# Side-chain replacements in a minibinder against a CopC domain-containing protein

The surface covered by this binder combined a pair of strands, nearby loops and short helical stretches, including a largely hydrophobic one near the N-terminus. It belonged to a CopC domain-containing protein from Hyphomicrobium sp. GJ21.

Target sequence: MSKIRTLMFLGAVNLAGLSSAAVAHPKLIGTMPEANAVVTTGPSEIRLIFSERLEPSFSGAELKTQAGQKVDAGKAASDAKDTKQLVIPLPSPLPAGTYNVDWHAVAADSHPVKGSFSFTVKP

Starting binder, 66 residues: QSVTASEAYDQLVRYFGDEEIAEELMRIFKERYPWIFEGKDDLNYDELQAFLRLAYNLYKRMVAQQ

All structures were predicted, and the binding outcomes were computed from them rather than measured. Each variant was built on the best design so far, called the reference. All replacements were in the binder, and target residues are labelled as such.

## Tyr9 to Phe, Phe51 to Gln and Asn57 to Val

Tyr9 sat in helix 1, and Phe51 and Asn57 in helix 3. Their contacts were unknown because the starting design could not be placed reliably on the target. This variant was predicted to bind more weakly than the start. Its placement was also uncertain, leaving no structural explanation.

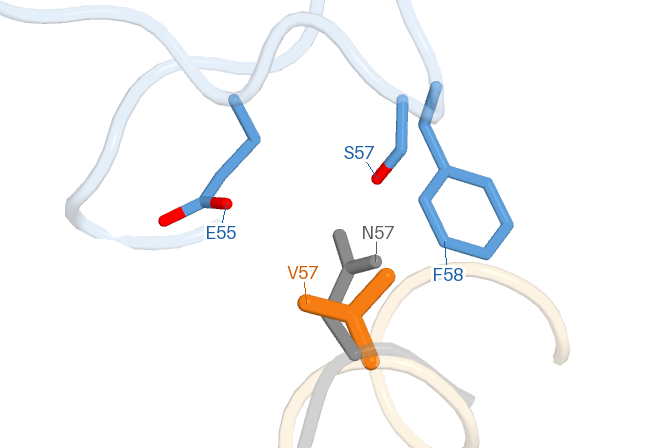
Asn57 (gray) to Val (orange), with the old binder laid onto the new pose and target Glu55, Ser57 and Phe58 in blue. Dashes in these pictures mark polar contacts in a single prediction; the text follows the consensus of the predictions, so the two can differ.

## Arg32 to Leu

Arg32, in helix 2, likewise had no assignable contacts. Relative to the reference, leucine made a better predicted binder and was kept. Leu32 rested against target Leu15, suggesting that this greasy patch preferred a compact, uncharged side chain.

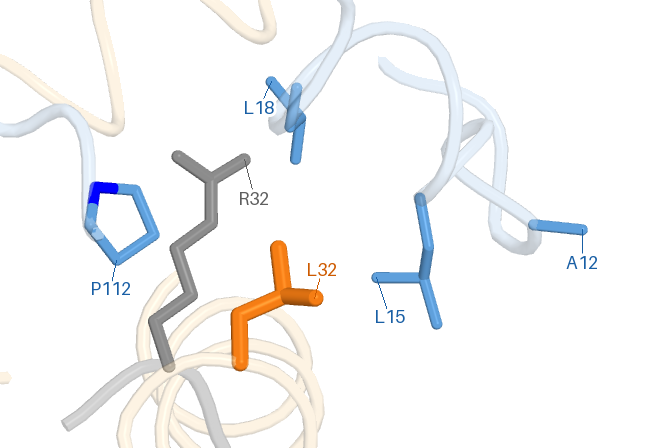
Arg32 to Leu, with target Ala12, Leu15, Leu18 and Pro112.

## Asn44 to Ser

Asn44, in a strand before helix 3, had no consistent target partner. Computed binding with serine was weaker than that of the reference. The binder lost its well-defined placement, perhaps because asparagine had supported the local fold.

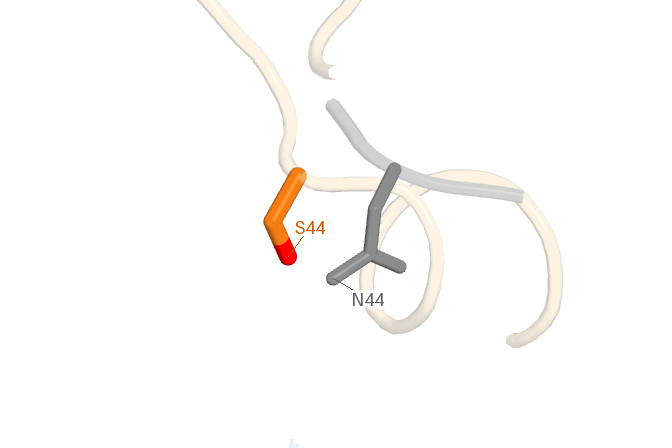
Asn44 to Ser, with no target residue near enough to draw.

## Ile36 to Val, Asn57 to Val and Leu58 to Ile

Loop residue Ile36 touched target Phe58. In helix 3, Asn57 hydrogen-bonded to the backbone of target Ala108, and Leu58 met target Leu18. With these replacements, predicted affinity increased, and all three were carried forward.

Val36 stayed on target Phe58, Val57 met target Asp109, and Ile58 grazed target Ser110. Elsewhere, Phe29 reached target Phe58 and Leu32 reached target Pro112, while the losses included Glu47's salt bridge to target Lys75. The interface seemed to have resettled, and no single replacement could be credited.

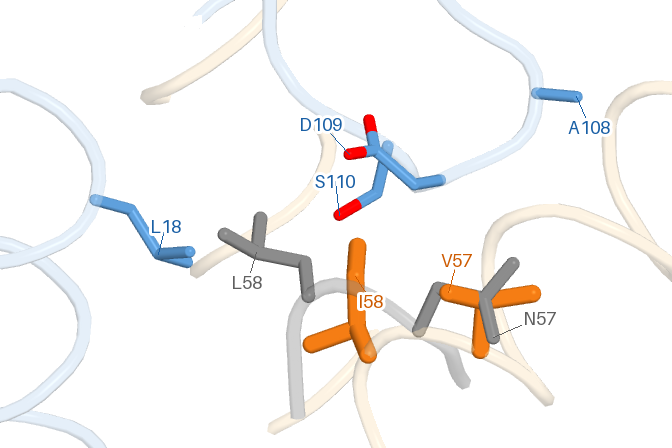
Asn57 to Val and Leu58 to Ile, with target Leu18, Ala108, Asp109 and Ser110.

## Ala5 to Leu

Ala5, in helix 1, made no lasting target contact. According to the prediction, leucine made the binder better at holding the target, so this became the reference. Leu5 had no regular partner either, but target Phe58 gained contact with Tyr33 and lost it with Glu47. The benefit was probably indirect.

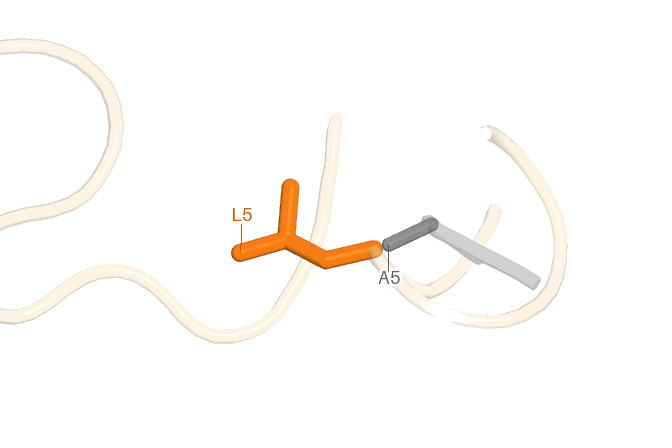
Ala5 to Leu, with no target residue close enough to show.

## Phe51 to Gln

Phe51 lay against target Phe58. The computed verdict on glutamine was strongly detrimental. No reliable binding arrangement remained, suggesting that a polar amide disturbed hydrophobic packing around the target ring or within the binder.

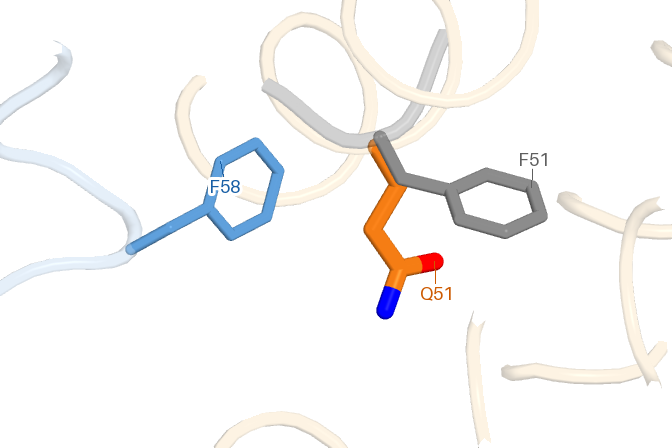
Phe51 to Gln, with target Phe58.

## Trp35 to Thr

Loop residue Trp35 hydrogen-bonded to the backbone of target Phe58 and covered target His104 and Val106. The threonine variant was expected to bind far more weakly than the reference. Its position on the target became uncertain, plausibly because a small, branched side chain could not replace a broad ring.

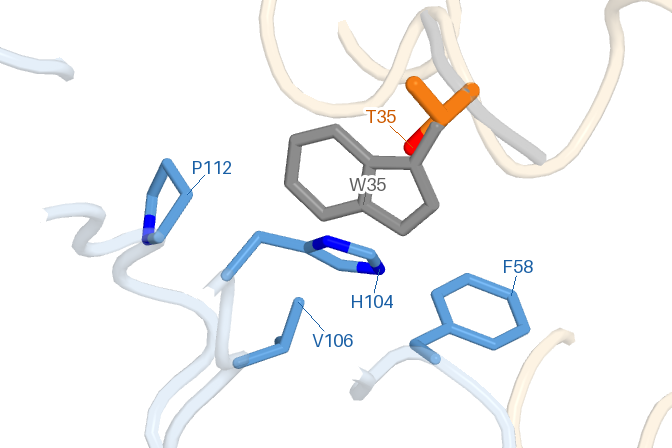
Trp35 to Thr, laid onto the earlier pose, with target Phe58, His104, Val106 and Pro112.

## Asp46 to Leu, Arg53 to Tyr and Val57 to Met

Along helix 3, Asp46 brushed target Ser57, Arg53 formed a salt bridge with target Glu55, and Val57 touched target Asp109. Together, the replacements made a much poorer predicted binder than the reference.

Leu46 and Met57 kept the same partners, while Tyr53 hydrogen-bonded to the backbone of target Ala108. Losing the salt bridge was a plausible cost, although it was not isolated, and Tyr33 also came off target Phe58.

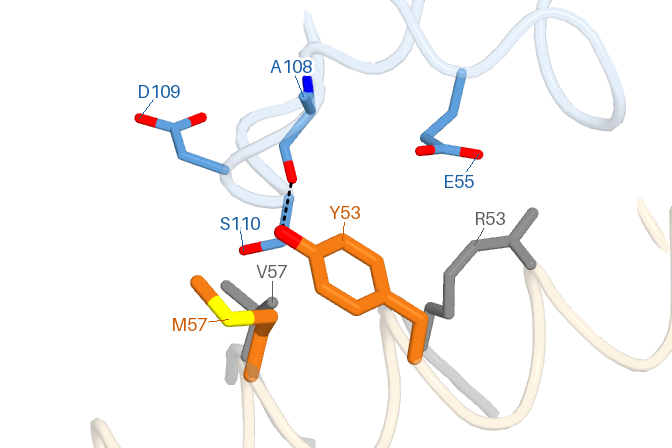
Val57 to Met and Arg53 to Tyr, with target Glu55, Ala108, Asp109 and Ser110.

## Leu32 to Phe

Leu32 sat against target Pro112. As a result of this replacement, modelled affinity fell sharply. Phe32 met target Leu15 instead, and Arg61 gained a hydrogen bond to target His111. Hydrophobicity alone was apparently insufficient, and the ring may have been too bulky for leucine's place.

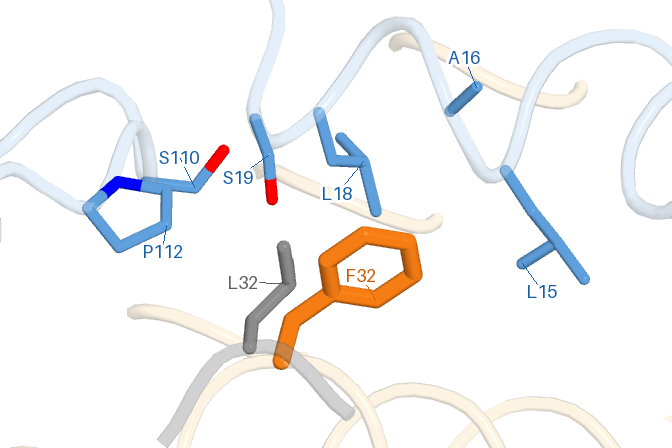
Leu32 to Phe, with target residues including Leu15, Ala16 and Pro112.

## Glu24 to Asp, Phe51 to Gln and Tyr59 to Glu

Glu24, in helix 2, skimmed target Met8, Gly11 and Ala12. In helix 3, Phe51 touched target Phe58, while Tyr59 had no stable partner. The prediction made this variant far worse at holding the target. It could not be placed with confidence. Gln51 had been damaging alone and may have sufficed here.

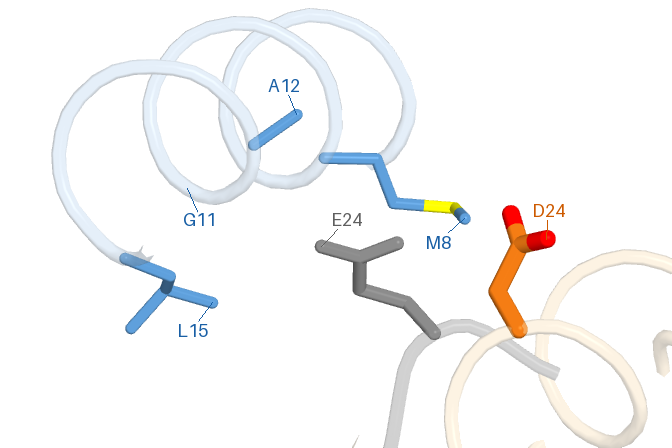
Glu24 to Asp, laid onto the earlier pose, with target Met8, Gly11, Ala12 and Leu15.

## Arg27 to Met, Glu47 to Gln and Ala50 to Glu

Arg27, in helix 2, grazed target Ala12. In helix 3, Glu47 touched target Ser57 and Ala50 touched target Phe58. The combination was computed to be highly detrimental.

Met27 reached target Met8, Gln47 touched target Ser57 and Phe58, and Glu50 hydrogen-bonded to both. However, Glu50 also brought its negative charge close to target Glu55. Repulsion or crowding may have outweighed the added contacts.

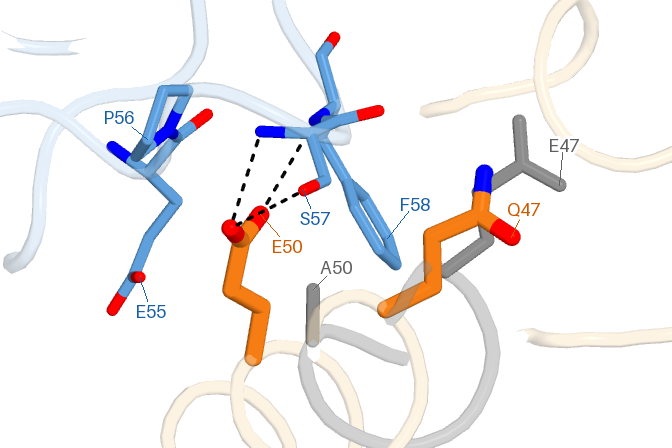
Ala50 to Glu and Glu47 to Gln, with target Glu55, Pro56, Ser57 and Phe58.

## Tyr33 to His

Loop residue Tyr33 contacted target Phe58, Val106 and Pro112 and hydrogen-bonded to the backbone of target Ser110. The histidine variant was predicted to show much weaker binding than the reference.

His33 kept all these partners except target Phe58. Leu32 also left target Pro112, and Trp35 lost its hydrogen bond. The smaller, more polar ring probably bridged this surface less well.

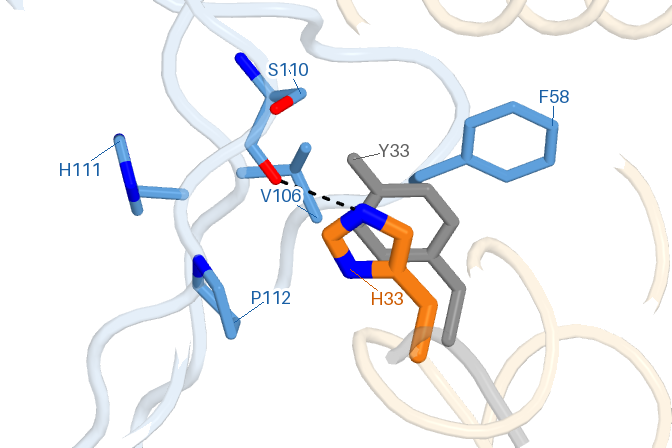
Tyr33 to His, with target Phe58, Val106, Ser110, His111 and Pro112.

## Glu47 to Gln and Phe51 to Leu

Glu47 rested on target Ser57, and Phe51 on target Phe58. Relative to the reference, the pair gave a better predicted binder, and both were kept.

Gln47 touched both target residues and hydrogen-bonded to the backbone of target Ser57. Leu51 only grazed target Phe58, which gained Phe37 as a partner and lost Phe29. The backbone of Asp46 also bonded to target Ser57. The neutral amide may have seated helix 3 better while leucine kept position 51 hydrophobic, but neither was tried alone.

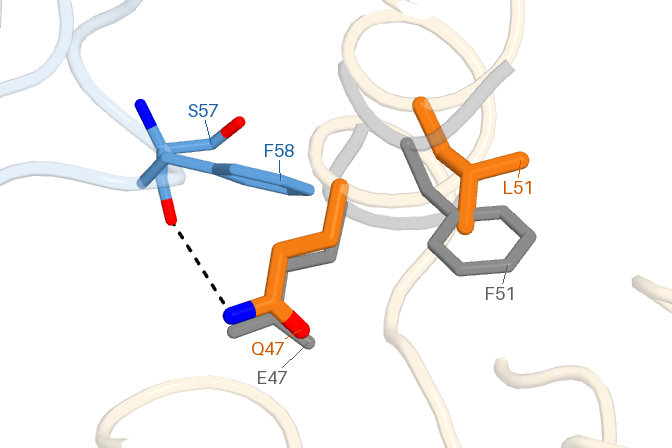
Glu47 to Gln and Phe51 to Leu, with target Ser57 and Phe58.

## Leu32 to Gln and Arg61 to Lys

Leu32 contacted target Ala16 and Pro112. Arg61, in helix 3, hydrogen-bonded to target Ser110 and the backbone of target Asp109. This variant's modelled binding was on par with the reference, which stayed unchanged.

Lys61 preserved those bonds, while Gln32 just reached target Pro112. Moderate size and neutrality may have mattered more than hydrophobicity at position 32.

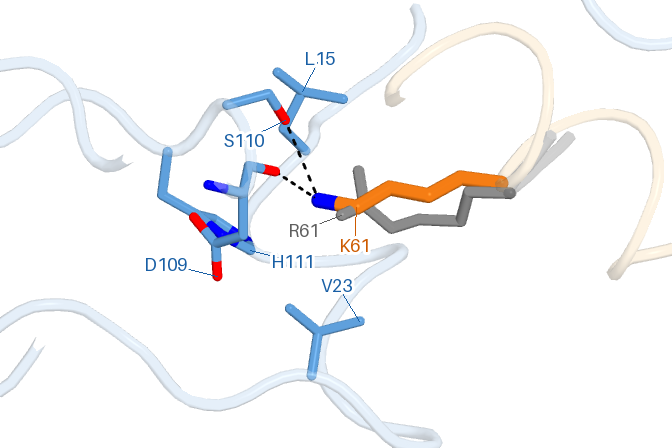
Arg61 to Lys, with target residues including Asp109, Ser110 and His111.

## Trp35 to Val, Leu54 to Glu and Val57 to Ile

Trp35 touched target His104 and Pro112 and bonded to the backbone of target Phe58. Leu54, in helix 3, contacted target Glu55, Phe58, Val106 and Ser110, and Val57 met target Asp109. With these replacements, predicted affinity dropped steeply.

No dependable placement emerged. Removing the ring and putting an acid into a largely hydrophobic site beside target Glu55 were both plausible causes.

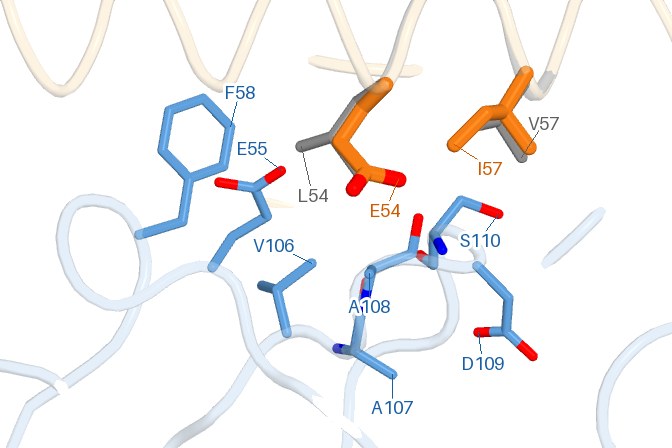
Leu54 to Glu and Val57 to Ile, laid onto the earlier pose, with target residues including Glu55, Phe58, Val106 and Asp109.

## Trp35 to Phe

Trp35 still lay on target His104 and Pro112 and bonded to the backbone of target Phe58. According to the prediction, phenylalanine made the binder about equally good at holding the target, and tryptophan stayed. Phe35 retained only target His104. Given the threonine result, aromatic bulk seemed more important than the hydrogen bond.

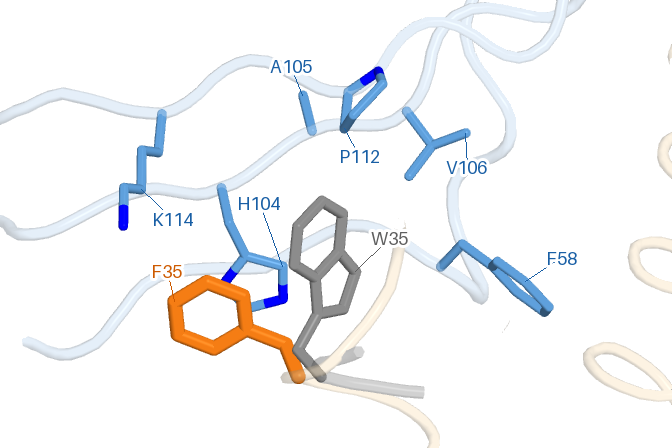
Trp35 to Phe, with target residues including Phe58, His104, Val106 and Pro112.

## The resulting design and the target's preferences

The best design carried Ala5 to Leu, Arg32 to Leu, Ile36 to Val, Glu47 to Gln, Phe51 to Leu, Asn57 to Val and Leu58 to Ile. It was predicted to bind far better than the start, with a confidently modelled interface.

Final sequence: QSVTLSEAYDQLVRYFGDEEIAEELMRIFKELYPWVFEGKDDLNYDQLQALLRLAYVIYKRMVAQQ

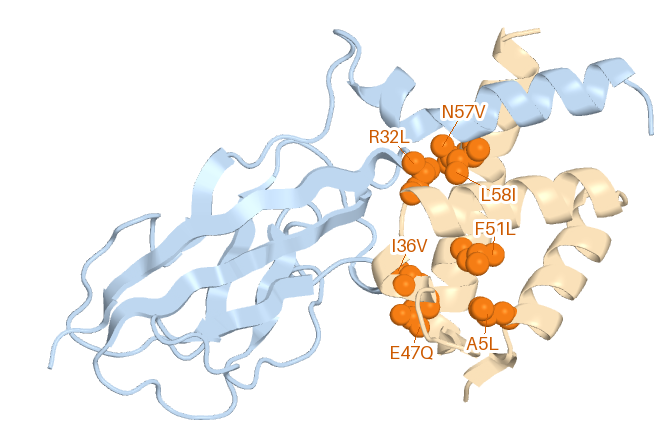
The final complex, with the target pale blue, the binder pale orange and side chains differing from the start as orange spheres.

The predictions favored surrounding target Phe58 with mostly nonpolar side chains: Tyr33, Val36, Phe37, Ala50 and Leu54. They preferred tyrosine over histidine at binder position 33, an aromatic ring at 35, a hydrophobic residue at 51 and a medium-sized neutral one at 32.

Around that centre, the favored design paired Gln47 with target Ser57, Arg53 with target Glu55, and a basic residue at 61 with target Asp109 and Ser110. Helix 2 lay along the target's N-terminal helix.

The predictions disfavored arginine or phenylalanine at binder position 32, small residues at 35, serine at 44 and glutamine at 51. Acids at 50 or 54 and loss of Arg53 also looked unfavorable, although that evidence came only from combined replacements.